# Side-chain swaps in a minibinder for a mycobacterial HxlR-type protein

The target is an HTH HxlR-type domain-containing protein from Mycobacterium.

Target sequence: MTLRGRGADDDASIAHDWCPMERALKEIGTNSALLLLREIFWGARRFDQLARGADITEQMAAIRLKQLVEAGILTKQPYQEPGQRTRYEYVLTSRGRELYPVIVGLIEFGLLLQGDSSRLDLVHGGGCGAKVVSVVQCAQGHVVPLDQTDVRIARKTPNP

Starting binder sequence: MITEEEFERRADAFRRRLYAQARARNAEDGDSPDGELTRADLDYIDEILADYRDYYEDYLDRQ

Computed backbone of the complex, before any changes:
């Protein structure tokens, strides 16, 4: 990945508050937030399932789940079984679902580190059974390798 | 298994810790140099504590 369009006048240290990666890390950039998101993507919904699956304290889970709700990544919705008090579940929003490639990428890298000792696979369901892999594509559908990815930084960013 | 009394002690300590963290953040903000808690801070912390209490009550129901 090569930075392009950067002039001689640009500061070499350009990772500032406008950086989209740093912006994402403000929302999900802790171990506990990512582990809670893993549990959500694997189907856990209740507070106790999430805290236990992420192996964190209930106090930490309360903080992190509230942060993920405030970020619009999760929504808390009521759930009630007949004859029982109202309980709550955490569900991915449309914004939260956009993290799917990030979660897969983290798992793939973990599998790489584990090598042949890994006990987990991600597979394409519905009868296919093939291993799920992440692929970087451009907006035209081309597979883009690392050495053909250019980073461009606009000198005067349009207000979207 | 923790008792209601122990839970309440943990919840009180947790709330105080969240207040202290919010005050520290507010003191670093130029708009609130003494770190005074806002209504939004109090509501946010109340919601965290409510979620924490709901967990304890659900745990009791399953025991």
């Amino acid at each position: 990945m090569t930075l392009r369009g950067r002039g001689a006048d640009d500061d070499a240290s350009i990772a500032h508050d406008w950086c989209p990666m740093e912006r994402a890390l403000k929302e999900i950039g802790t171990n506990s937030a990512l582990l809670l998101l893993r549990e959500i993507f694997w189907g856990a919904r209740r507070f106790d399932q999430l805290a236990r699956g992420a192996d964190i304290t209930e106090q930490m889970a309360a903080i992190r789940l509230k942060q993920l709700v405030e970020a619009g990544i999760l929504t808390k919705q009521p759930y009630q079984e007949p004859g029982q008090r109202t309980r709550y579940e955490y569900v991915l929003t449309s914004r939260g679902r956009e993290l799917y490639p990030v979660i897969v990428g983290l798992i793939e890298f973990g599998l790489l580190l584990q090598g042949d000792s890994s006990r987990l696979d991600l597979v394409h369901g519905g009868g296919c059974g093939a291993k799920v892999v992440s692929v970087v594509q451009c907006a035209q559908g081309h597979v883009v390798p690392l050495d053909q990815t250019d980073v461009r930084i606009a000198r005067k960013t349009p207000n979207p | 298994m923790i008792t209601e009394e122990e839970f309440e002690r943990r919840a009180d300590a947790f709330r105080r810790r969240l207040y202290a963290q919010a005050r520290a953040r507010n003191a670093e903000d130029g708009d609130s140099p003494d770190g005074e808690l806002t209504r939004a801070d109090l509501d946010y912390i109340d919601e965290i504590l409510a979620d924490y209490r709901d967990y304890y009550e659900d745990y009791l129901d399953r025991q």

All structures and outcomes here come from computation, and no affinity has been measured.

## Y55L

Y55, on the binder's second helix, lies against target F47, D48 and E58 and hydrogen-bonds to E58. With leucine here, predicted affinity decreases sharply from that of the starting design. No reliable binding mode emerges, perhaps because leucine cannot cover the surface that a broad aromatic ring does. The starting sequence remains the working design.

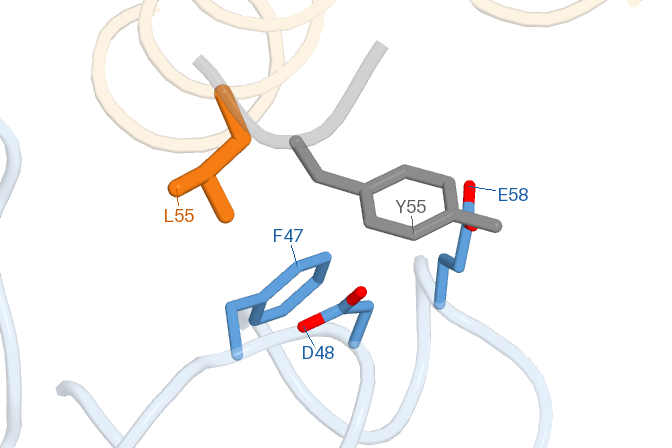
Y55L near target F47, D48 and E58, with the old side chain in gray, the new one in orange and target residues in blue. Only one of the repeated predictions is pictured each time, with dashes for its possible hydrogen bonds; only those that persist from model to model count as bonds in the text.

## F14Y

F14, on the binder's first helix, rests on target Q59 and I63. Tyrosine is predicted to bind far worse and is not kept. The model cannot place this binder with confidence. The only addition is a hydroxyl, which suggests a snug site with little tolerance for a polar tip.

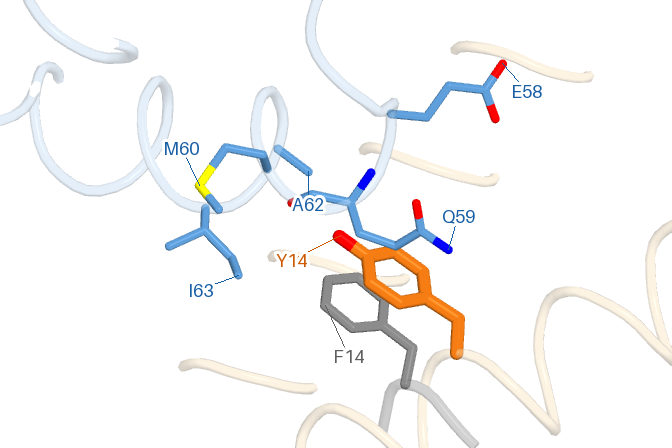
F14Y with target E58, Q59, M60, A62 and I63.

## D51S

Binder D51, on the second helix, forms a salt bridge with target K76. Serine brings a predicted loss, so aspartate stays. S51 hydrogen-bonds to target K76 and Y90, while binder Y55 loses contact with target D48. A small hydroxyl probably gives up the charge attraction without burying enough surface to compensate.

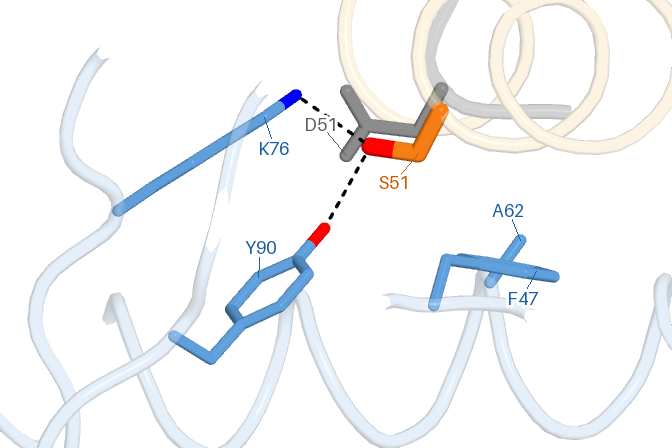
D51S with target F47, A62, K76 and Y90.

## F14L

Leucine replaces the binder ring that meets target Q59 and I63. The swap is predicted to weaken binding greatly and is dropped. The modelled complex is too uncertain to show contacts, but nonpolar character alone appears insufficient here.

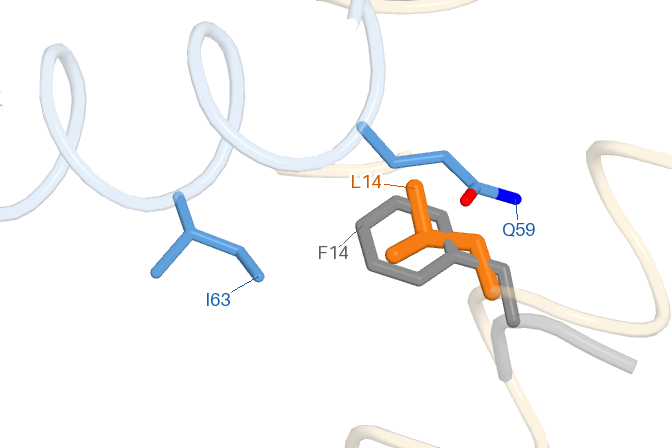
F14L beside target Q59 and I63.

## F14A

Alanine reduces the same binder side chain, which lies on target Q59 and I63, to a methyl group. A large predicted loss follows, and F14 stays. There is again no dependable binding mode, consistent with a need for the ring's bulk and shape.

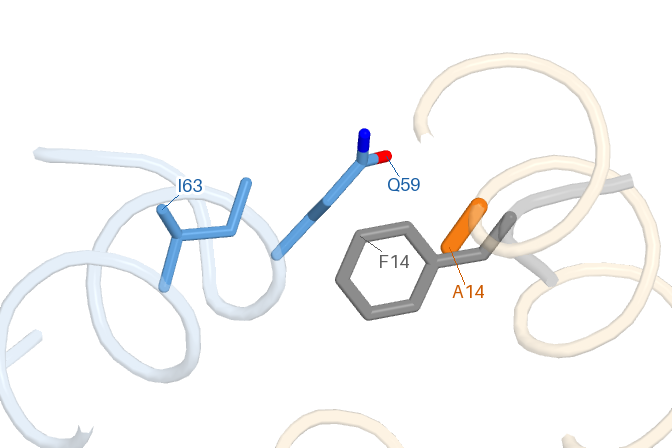
F14A beside target Q59 and I63.

## D51I

Isoleucine takes the place of the binder aspartate paired with target K76. Predicted affinity increases, and this becomes the working design.

I51 gives up the salt bridge and nestles against target F47, A62, L65 and K66. Binder D54 and E57 gain packing on target Y88 and R85, respectively, though Y55 leaves target D48. The likely lesson is that this site offers a nonpolar patch, including the hydrocarbon stem of K66, and covering it is worth more than an ion pair.

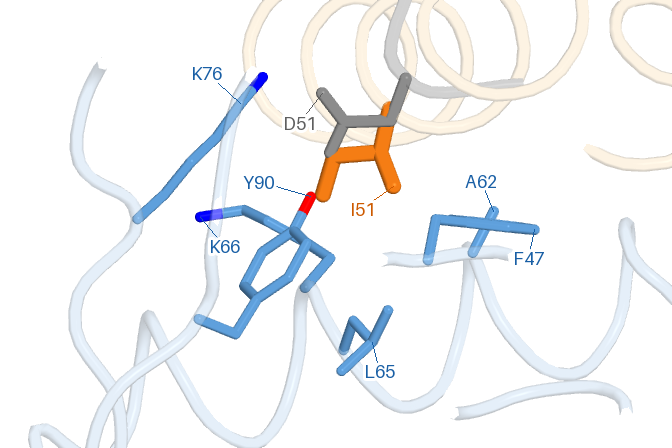
D51I with target F47, A62, L65, K66, K76 and Y90.

## D29N

D29, on the binder's first helix, makes no lasting contact with the target. Asparagine leaves predicted affinity essentially unchanged and is not adopted. N29 also stays off the interface, where removing a charge presumably matters little.

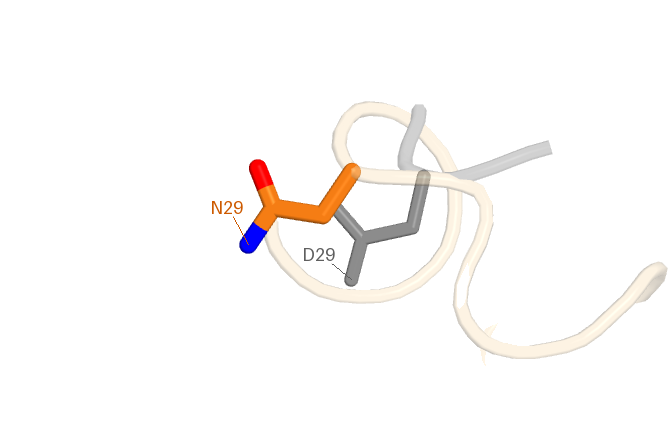
D29N, with no target residue near enough to be drawn.

## L18N

In the working design, L18 of the first helix only grazes target I63. The asparagine design is predicted to bind much worse and is set aside. It yields no trustworthy complex, and so light a contact hardly explains the loss. Leucine may also support the binder's own helical packing, for which a polar amide is poorly suited.

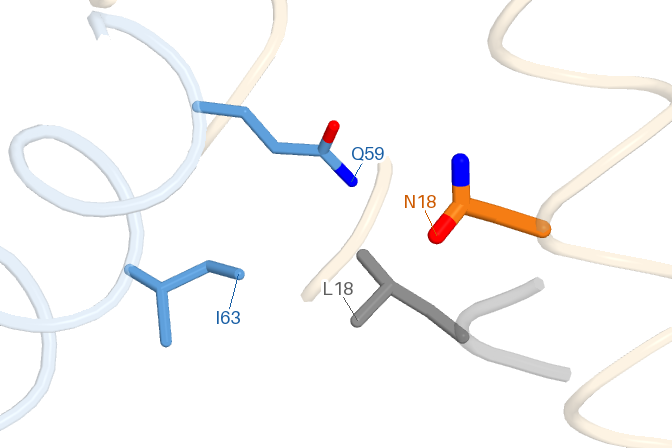
L18N near target Q59 and I63.

## F14L on the D51I background

With I51 in place, binder F14 still rests on target Q59 and I63. Leucine again produces a large predicted loss, and phenylalanine is retained. This time contacts can be read: L14 touches Q59 but misses I63. The ring seems to be needed to span both residues.

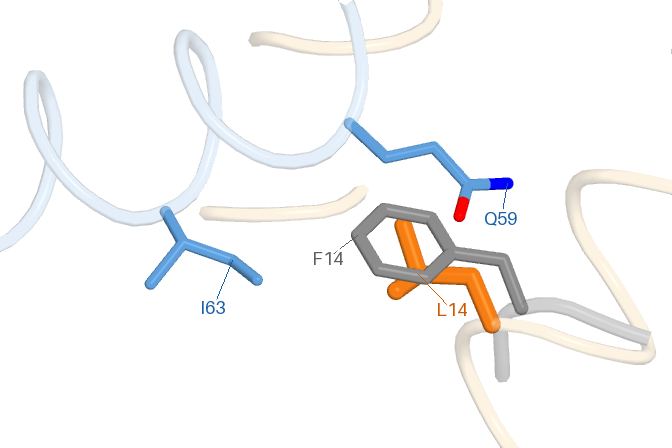
F14L with target Q59 and I63.

## D58W

Binder D58, late in the second helix, forms a salt bridge with target R87 but sits near the like charge of target D48. Tryptophan makes little difference to predicted affinity and is not carried forward.

W58 lies against target R85 and R87. Binder D61 and R62 lose their salt bridges to target R87 and D48, respectively, and binder Y55 shifts its packing from target E58 to D48. New packing and relief of repulsion may roughly offset the lost ion pairs.

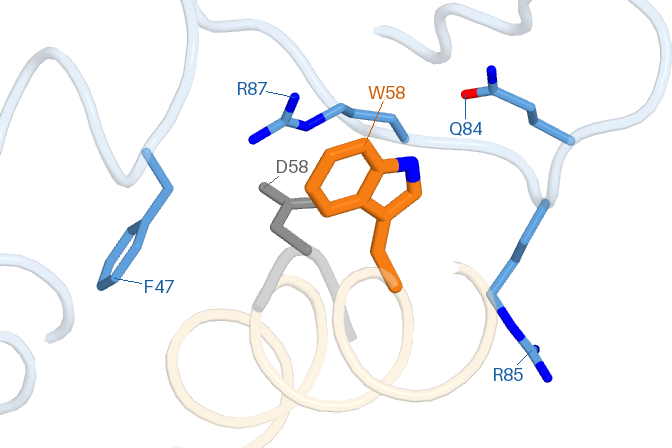
D58W with target F47, Q84, R85 and R87.

## E47D

Binder E47, on the second helix, both leans on target K66 and forms a salt bridge with it. Shortening it to aspartate is predicted to strengthen binding, and the working design now carries E47D+D51I.

D47 keeps the same interactions, while binder E57 loses a salt bridge to target R85, so the contacts do not explain the gain. A shorter side chain might sacrifice less flexibility when it pairs with the lysine.

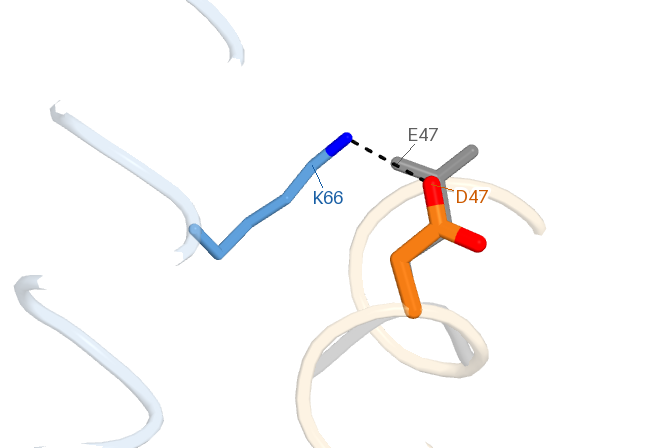
E47D beside target K66.

## Y44F

Y44, on the binder's second helix, lies over target K66 and E70. Without its hydroxyl, the design is predicted to bind about as well, and tyrosine stays. F44 keeps these neighbors and adds target Q67, while binder E57 regains its bridge to target R85. The ring probably does the useful work.

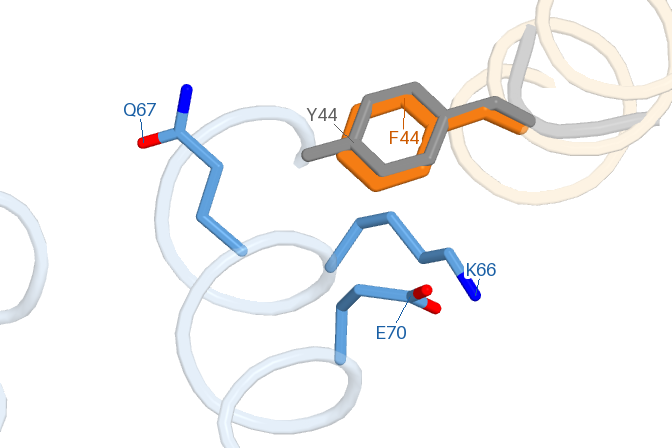
Y44F with target K66, Q67 and E70.

## Y52F

Binder Y52, on the second helix, packs against target E58 and Q59 and hydrogen-bonds to Q59. With phenylalanine, predicted affinity decreases, so the swap is dropped. F52 preserves the packing but cannot make the hydrogen bond. Unlike the hydroxyl at position 44, this one has a partner and appears to contribute.

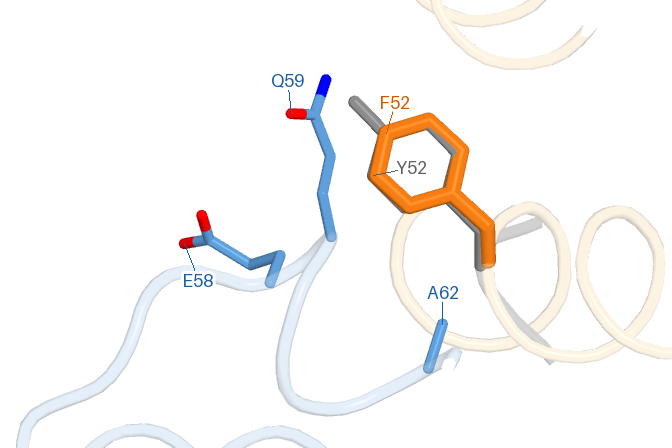
Y52F with target E58, Q59 and A62.

## I51V

Binder I51 touches target F47, A62, L65 and K66, and valine is one carbon smaller. The result is a large predicted loss, leaving isoleucine in place. V51 still meets F47 and A62 but falls short of L65 and K66, and a restored bridge from binder E57 to target R85 does not compensate. The patch seems to demand reach as well as hydrophobicity.

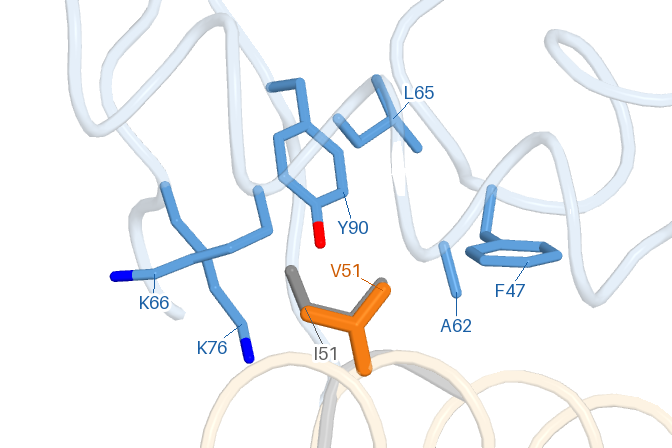
I51V with target F47, A62, L65, K66, K76 and Y90.

## Y55W

In the working design, binder Y55 packs against target F47 and E58. Tryptophan gives a predicted gain and joins the working design.

W55 has the same partners. Elsewhere, binder E57 recovers its salt bridge with target R85, and binder D58 no longer crowds the like charge of target D48. These shifts may help, and the larger ring may cover the site more fully, which would also fit the predicted loss with leucine.

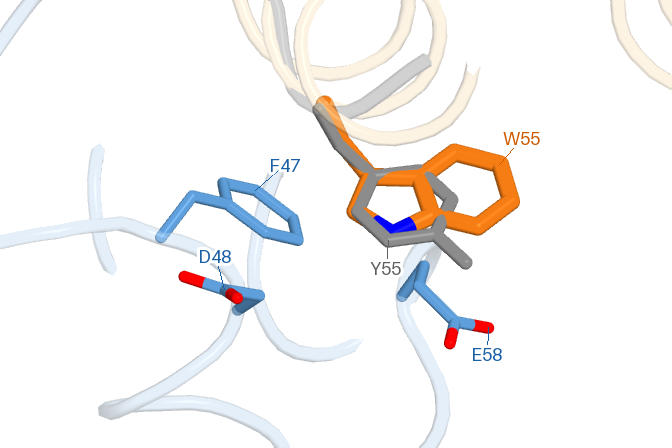
Y55W with target F47, D48 and E58.

## Y52R

Binder Y52 still lies against target E58 and Q59, with its hydrogen bond to Q59. Arginine is predicted to weaken binding severely and is not kept. R52 touches both residues and forms a salt bridge with E58, but the hydrogen bond is gone. An ion pair apparently cannot replace a rigid ring that also positions a hydroxyl.

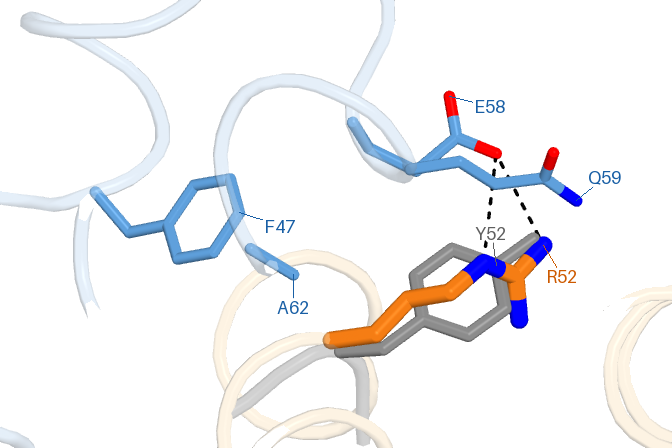
Y52R with target F47, E58, Q59 and A62.

## The final design: E47D+D51I+Y55W

The best design combines these swaps, all on the second helix. It is predicted to bind far better than the starting design, and its interface is modelled with confidence.

Final binder sequence: MITEEEFERRADAFRRRLYAQARARNAEDGDSPDGELTRADLDYIDDILAIYRDWYEDYLDRQ

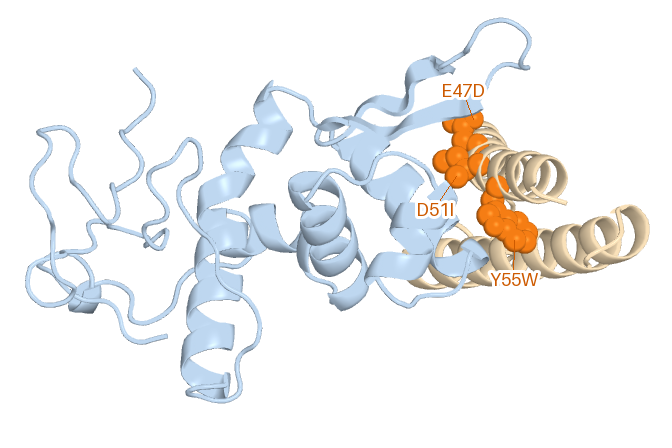
The whole final complex, with the target pale blue, the binder pale orange and side chains that differ from the start as orange spheres.

## What this target wants from a binder

The predictions favor close-fitting nonpolar and aromatic side chains against the target's largely helical surface around F47, E58, Q59, A62, I63 and K66. On the binder, this means phenylalanine at 14 to span target Q59 and I63, leucine at 18, isoleucine at 51 to reach from target F47 to K66, and a large aromatic at 55, with tryptophan the best of those tried. Position 52 favors tyrosine, with both its ring and its hydrogen bond to target Q59, whereas 44 accepts tyrosine or phenylalanine.

Charged residues border this core. Aspartate is preferred to glutamate at binder position 47, opposite target K66. In the final model, binder D54, E57 and D61 pair with the target's basic K76, R85 and R87, and binder R62 with target D48. These residues were never swapped, nor were binder R17 and I48, which meet target Q59 and the A62 region, so their individual value is unknown.

The predictions argue against shrinking the side chains at binder positions 14, 51 and 55, adding a hydroxyl at 14 or removing it at 52, and placing a polar amide at 18. At 51 and 52, they also disfavor a salt bridge made at the expense of a well-fitted side chain.